User: The target is the YchJ-like middle NTF2-like domain-containing protein from Pseudomonadota.

Target sequence: MAEPCICGHKKPFNKCCGRFLTAGLLAKTPEQLMRSRYSAYALGGYGDYLLATWFAATAGPLTAEALSEKTVDWVRLEVLSSEQTDDKATIAFNAFYREPDHSVLQRMHEISVFQRTAGRWLYVGGEVSAPIV

Starting binder: KFSRFLLLDFIIRLNYQLQELANSPLVKSKQDAAAVASFKDEAVKLYKKYIDNSDKFLEELREFLERVKKKASPEVAEELQKILEDTIKAYQ

Computed backbone of the complex, before any changes:
């Protein structure tokens, strides 16, 4: 049995986020894009994908090298809501992670903003609550 | 202190807020546009330099902001300061 995708969907990686990360398909929905970007961060080594899917004006001069680095152990992704109006969308989610030297589970909450430009969904930015109280 | 992840998240959030400012009606002149752009660029440079030392990162970023504020209109300078401090507060 193939392992479920790291983004939390029941499908295997190669039929889920792997379609976008390794097979070169474009995400068709904002949620597909968001889940694939989560997987990119969790796996490490996908900084080029993260930049290619980032709205250029908000990406700034971050490099693929910086974005490829694994910084925490991503444990679980929990999508809370998804809203879309025309070429704009928002997705609220919790992402749970552990720091390298700690066993304590931390939570990041974000409301991500997405925009479709020339037929492609791109990550714009997000409103983030502090991950820990 | 921020972990590497929180510092990356900080720089991503800061960059988004600075781009929103650059696109706002408040930024009208080429001088103000350049000031915002230079702060965005320096923030990323400092992030790379101090990825394991968030205290030094913030210290240098605040110092650079003071230099940028001298080149910006009073209105843009005030908003840049507010954006930085509000972003910092989100992680405290």

Advisor: All structures and outcomes here are computed predictions, not measurements, and may not reflect real binding.

User: The binder's K48, on helix 2, grazes target P61 and T63. Does K48->T leave affinity intact?

Advisor: No, predicted affinity drops. The mutant cannot be placed reliably on the target, and such light original contacts do not explain why.

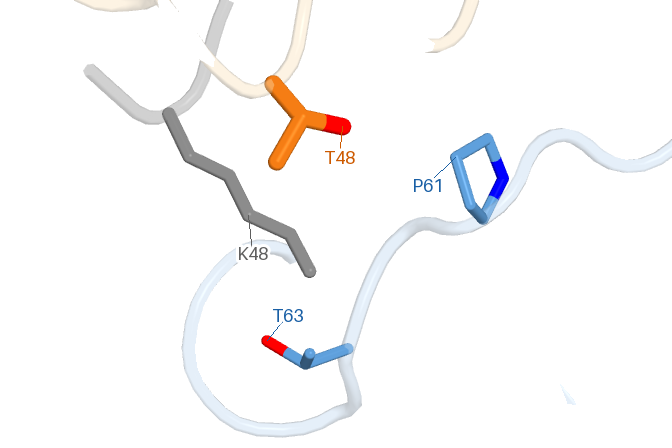
Binder K48->T near target P61 and T63, with the old side chain gray, the new one orange and target residues blue. Dashes in these pictures mark polar contacts in a single prediction; the discussion ignores those that don't recur across predictions.

User: Binder F5, on helix 1, nestles against target V72, W74, Y97 and M108. Rate F5->S.

Advisor: Harmful, most likely. No dependable binding position is predicted. Serine is probably too small and polar to cover this hydrophobic, partly aromatic patch.

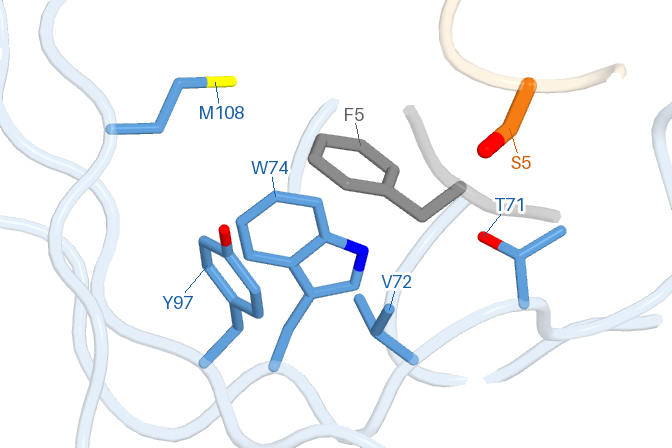
Binder F5->S beside target V72, W74, Y97 and M108.

User: Binder Y16, also on helix 1, lies against target T58, V124 and G125. Is Y16->R an improvement?

Advisor: No, it's a predicted step backward, with an uncertain bound arrangement. A valine and glycine surface plausibly suits a flat ring better than a flexible, charged chain.

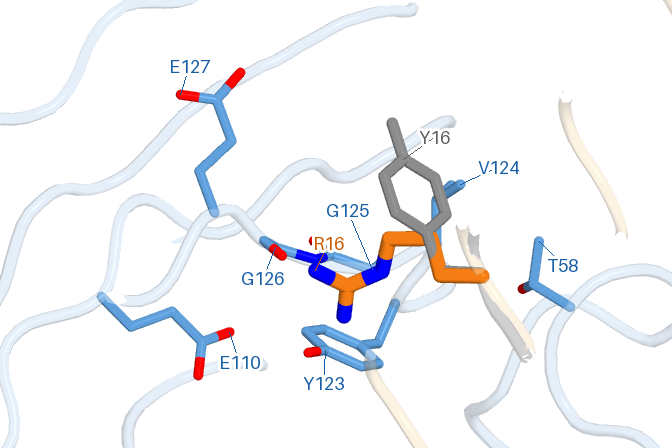
Binder Y16->R, overlaid on the earlier pose, near target T58, V124 and G125.

User: Binder R13, on helix 1, leans on target V128. Verdict on R13->M?

Advisor: Detrimental in the prediction, which settles on no trustworthy placement. Methionine could also pack against valine, so arginine's charge or hydrogen bonding may matter here.

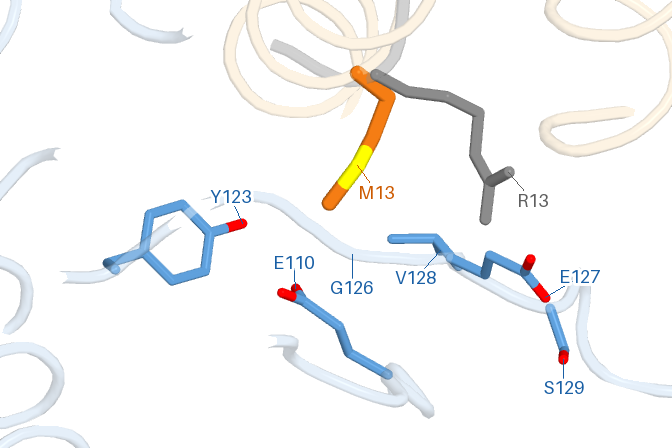
Binder R13->M near target E110, E127 and V128.

User: Binder Y91, on helix 4, just brushes target P131. Does Y91->F leave affinity intact?

Advisor: Yes, predicted affinity is intact. F91 makes no lasting target contact, and the hydroxyl seems dispensable here. The starting binder remains the working design.

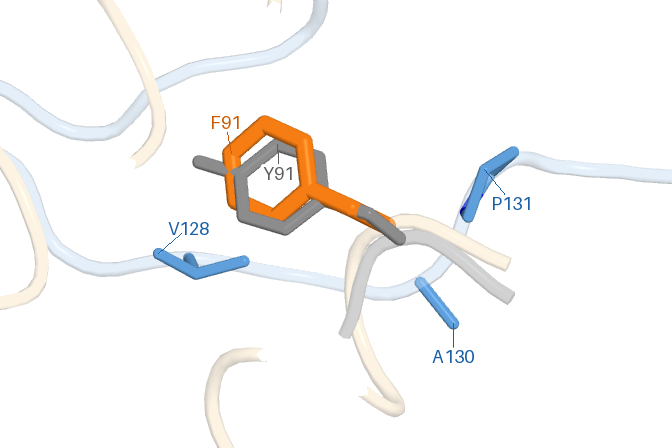
Binder Y91->F near target V128, A130 and P131.

User: Binder R4 forms a salt bridge with target E69, binder Y16 covers target T58, V124 and G125, and binder Y47 has no consistent partner. Rate R4->S, Y16->V and Y47->I together.

Advisor: Harmful, most likely, with no convincing complex predicted. Losing the salt bridge or the ring at 16 could be responsible, but the effects cannot be separated.

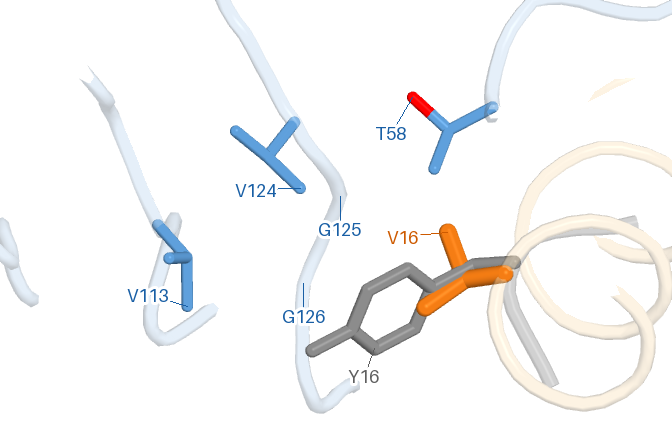
Binder Y16->V, overlaid on the earlier pose, near target T58, V124 and G125.

User: Binder L6, on helix 1, lightly touches target Y97 and P131. Does L6->F improve on the working design?

Advisor: No, it's expected to be a step backward. Its placement is unreliable; the larger ring may fit poorly, though the contacts do not establish that.

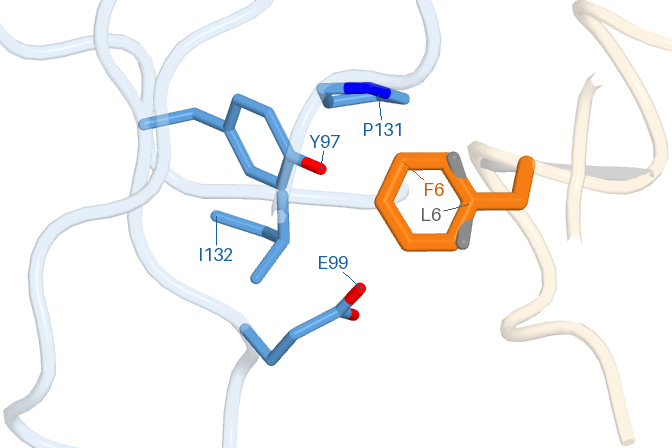
Binder L6->F, overlaid on the earlier pose, near target Y97, P131 and I132.

User: On binder helix 1, L8 skims target L67 and Q19 meets target A57 and T58. On helix 2, V44 rests on target P61. Verdict on L8->R, Q19->Y and V44->D together?

Advisor: Beneficial, by a large predicted margin, and this becomes the working design. R8 lies against target L62 and hydrogen bonds to the A66 backbone. Y19 keeps target A57 and T58 and adds F55, while D44 stays on target P61.

Elsewhere, binder F5 trades target M108 for T71, binder I11 reaches target P61, and binder N15 meets target G60. Binder N15 and K40 lose their hydrogen bonds to the target backbone. Arginine's reach and tyrosine's broader surface may both help, but no single substitution can take the credit.

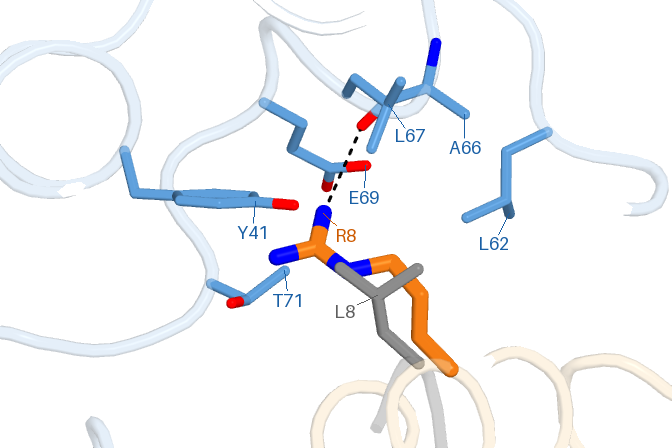
Binder L8->R near target L62, A66 and L67.

User: Binder Y16 now covers target V124, G125 and G126, binder K40 has no stable contact, and binder D44 touches target P61. Do Y16->F, K40->P and D44->N together leave affinity intact?

Advisor: No, modelled affinity drops. F16 and N44 keep the same partners and P40 has none, while binder N15 loses target G60. Proline may disturb helix 2, although this mutant does not isolate it.

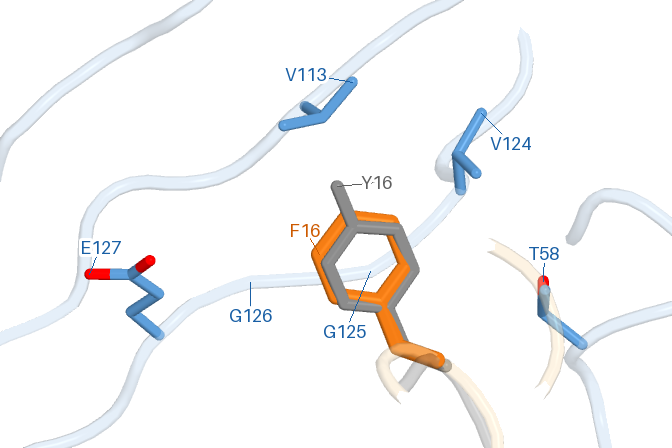
Binder Y16->F beside target V124, G125 and G126.

User: Binder N15, on helix 1, sits against target G60. Rate N15->Y.

Advisor: Harmful, according to the prediction. Y15 touches both G60 and P61 in this target loop, so the contacts do not explain the decline. Added contact need not mean a better fit.

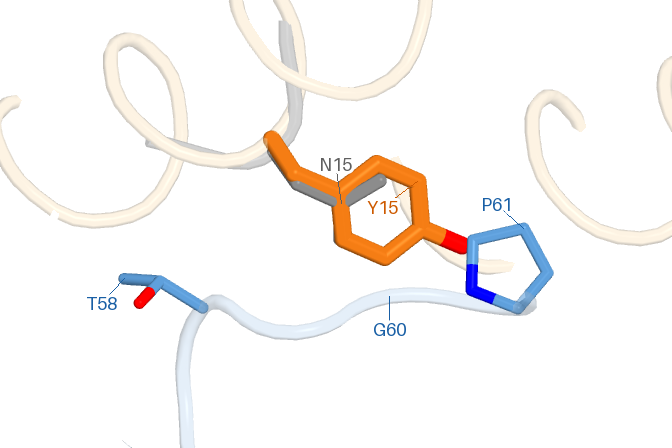
Binder N15->Y near target T58, G60 and P61.

User: Binder I11 and D44 both touch target P61, and binder Y16 covers target V124 through G126. Is the mutant with I11->L, Y16->V and D44->W an improvement?

Advisor: No, it's a computed step backward. L11 loses steady contact, V16 reaches only target T58 and G125, and W44 spreads over target G60, P61 and L62. Binder N15 regains its hydrogen bond to the target T58 backbone, but binder R13, N15 and Y47 stop packing against target E110, G60 and P61, respectively. Thinner coverage of the target strand is one possible cause.

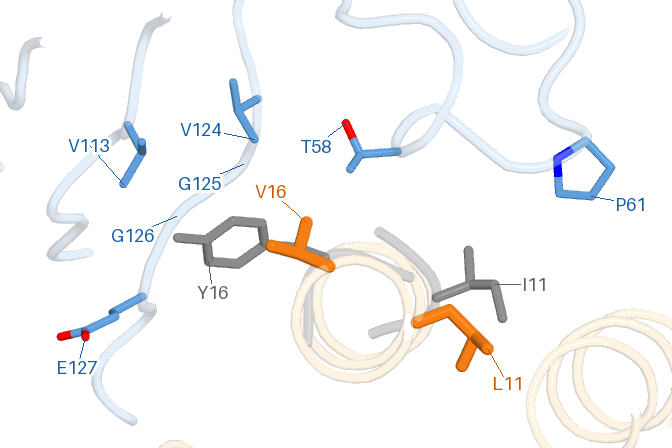
Binder Y16->V and I11->L near target T58, P61 and G125.

User: Verdict on Y16->F alone, where the binder's tyrosine covers target V124 through G126?

Advisor: Neutral in the prediction, so Y16 stays. F16 keeps those partners and adds target V113 and E127, while binder R13 stops packing against target E110. The hydroxyl appears unnecessary, which points toward K40->P or D44->N in the earlier combination.

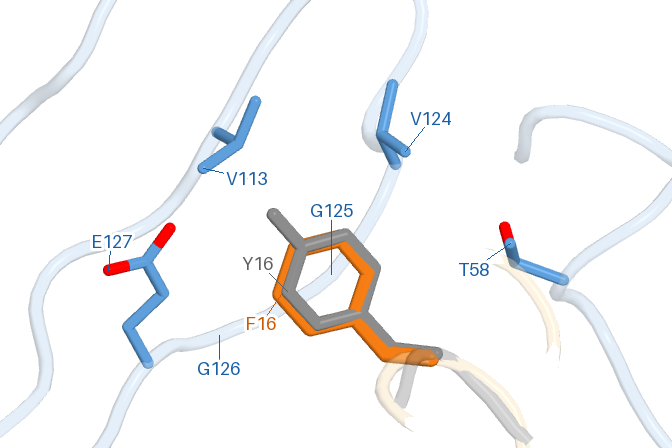
Binder Y16->F near target V113 and V124 through E127.

User: Binder D9, on helix 1, sits close to the similarly charged target E110. Does D9->L leave affinity intact?

Advisor: Predicted affinity actually increases, and L9 joins the working design. It packs against target M108 and V128, probably replacing charge repulsion with hydrophobic contact. Binder R13 gives up its packing and salt bridge with target E110 but hydrogen bonds to the V128 backbone. Binder L6 also gains target I132, and binder A90 gains target S129.

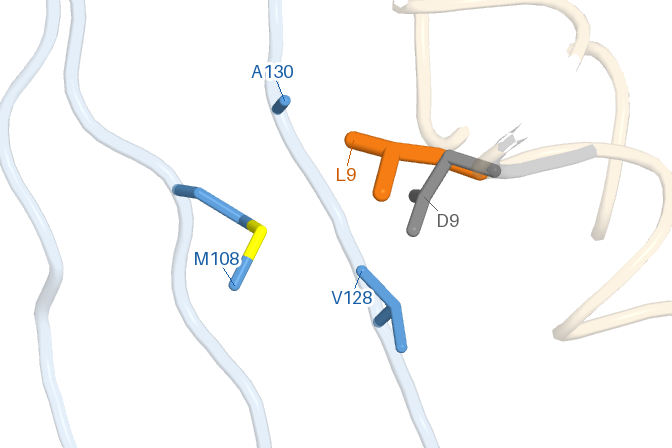
Binder D9->L near target M108, V128 and A130.

User: Binder D44 now rests against target G60 and P61. Rate D44->E.

Advisor: Harmful, most likely. In the model, E44 keeps both partners, while binder L6 loses target I132. The charge is unchanged, so the extra length may fit poorly, but the local contacts give no clear reason.

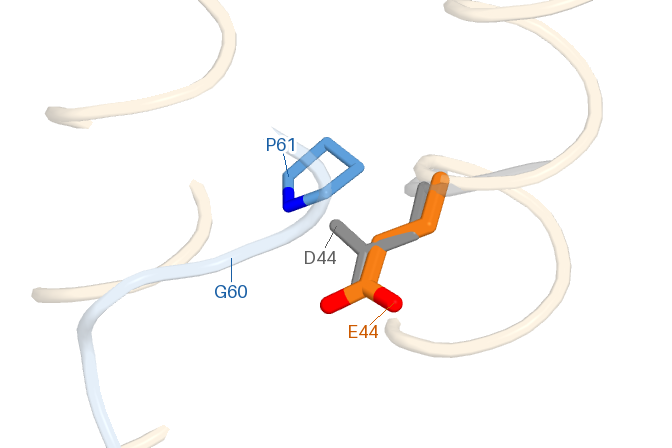
Binder D44->E beside target G60 and P61.

User: With L9 in place, binder Y16 still covers target V124 through G126. Is Y16->F an improvement now?

Advisor: No, it's predicted to be on par, and Y16 stays. F16 holds the same stretch and adds target V113, again suggesting that the ring is what counts.

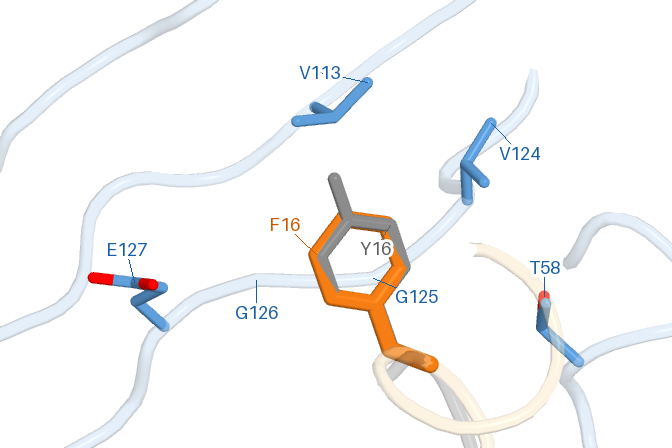
Binder Y16->F beside target V113, V124, G125 and G126.

User: Binder Y19 lies against target F55, A57 and T58. Verdict on Y19->F?

Advisor: Neutral, as modelled, and it is not carried forward. F19 keeps these partners, though binder R4 loses its salt bridge with target E69. Either ring seems able to cover this loop.

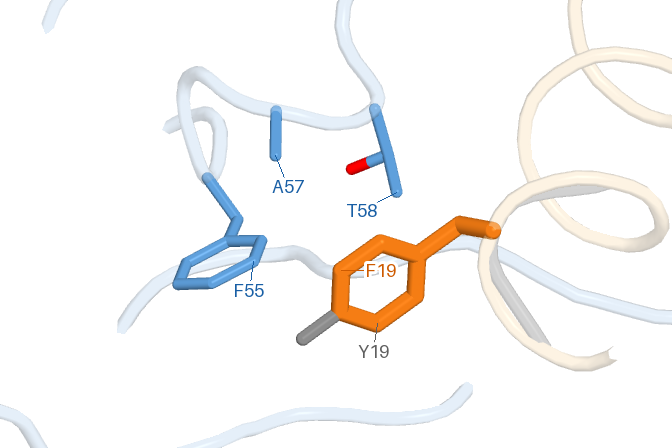
Binder Y19->F near target F55, A57 and T58.

User: Binder R13 hydrogen bonds to the backbone of target V128. Does R13->I leave affinity intact?

Advisor: No, expected affinity drops. I13 touches target V128, but its side chain cannot hydrogen bond. Binder L6, L9 and A90 also lose their packing against target I132, V128 and S129, respectively. As with methionine, a nonpolar chain seems a poor replacement for arginine's charged tip.

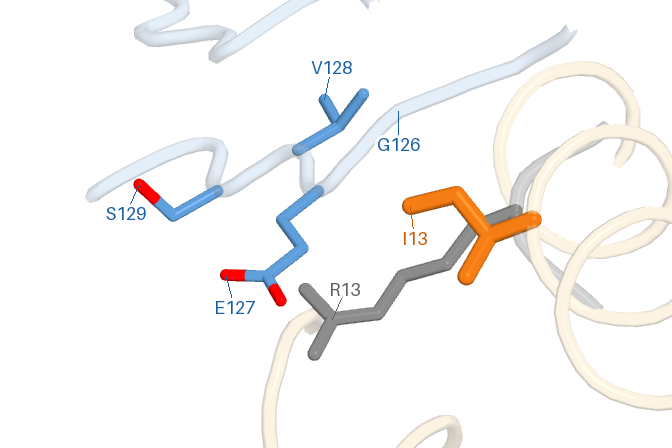
Binder R13->I near target E127, V128 and S129.

User: Binder Y91 now contacts target V128, S129 and A130 and hydrogen bonds to the V128 backbone. Rate Y91->M.

Advisor: Beneficial, the prediction suggests, and M91 enters the working design. It touches only target V128, but binder R13 now packs there too, and binder Q17 hydrogen bonds to target E127. The slimmer, flexible methionine may let helix 1 settle against this strand.

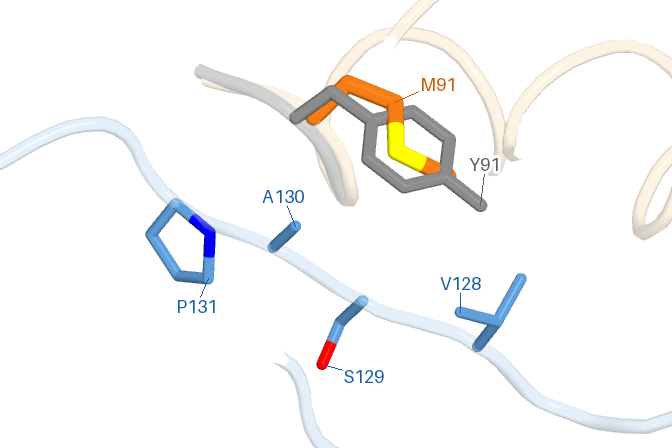
Binder Y91->M near target V128, S129 and A130.

User: Binder L9 contacts target M108 and V128, binder Q17 hydrogen bonds to target E127, and the binder's terminal Q92 shares a backbone hydrogen bond with target I132. Is the mutant with L9->E, Q17->M and Q92->V an improvement?

Advisor: No, it's a predicted step backward. E9 keeps target M108 but puts negative charge near E110, while M17 and V92 make no persistent contact. Binder R8 gains packing with target Y41 and L62 and a hydrogen bond to T71. However, binder L6 loses target I132, and binder R13 loses its salt bridge to target E127 and hydrogen bond to V128. Renewed repulsion and lost polar bonds may both contribute.

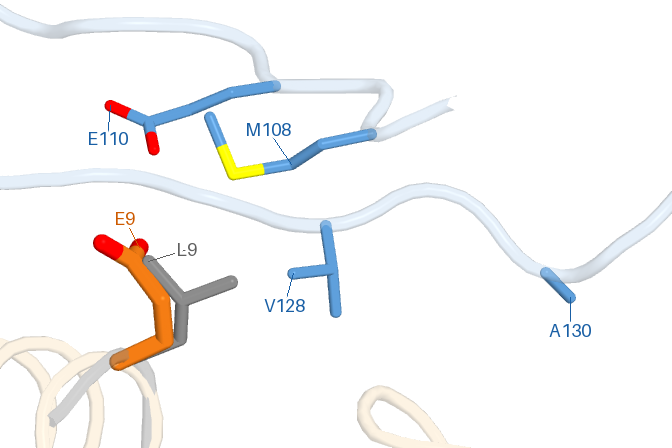
Binder L9->E near target M108, E110 and V128.

User: Which design comes out best overall?

Advisor: The one carrying L8->R, D9->L, Q19->Y, V44->D and Y91->M. It is predicted to bind far better than the start, with a confidently modelled interface.

Final binder: KFSRFLLRLFIIRLNYQLYELANSPLVKSKQDAAAVASFKDEADKLYKKYIDNSDKFLEELREFLERVKKKASPEVAEELQKILEDTIKAMQ

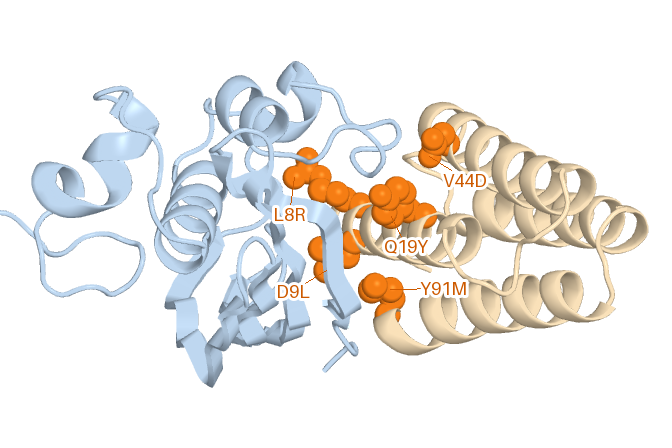
The final complex, with the target pale blue, the binder pale orange and side chains that differ from the start as orange spheres.

User: What does this target want from a binder?

Advisor: The predictions favor an interface carried mainly by binder helix 1, with aromatic rings at 5, against target V72, W74 and Y97, and at 16, over target V124 through G126. Tyrosine and phenylalanine serve about equally at 16, as they do at 19 beside target F55. Position 9 favors leucine against target M108 and V128, and position 13 favors arginine, which engages target E127 and the V128 backbone.

Binder R8, Y19 and D44 are favored as a set, with D44 on the target's G60 and P61 loop. Binder helix 4 adds support, with methionine preferred to tyrosine at 91 beside target V128.

The predictions argue against an acidic residue at binder position 9, near target E110, against nonpolar replacements for binder R13, and against removing the rings at 5 or 16. They also disfavor the larger side chains tried alone at binder positions 6, 15 and 44, threonine at 48, and possibly proline within helix 2.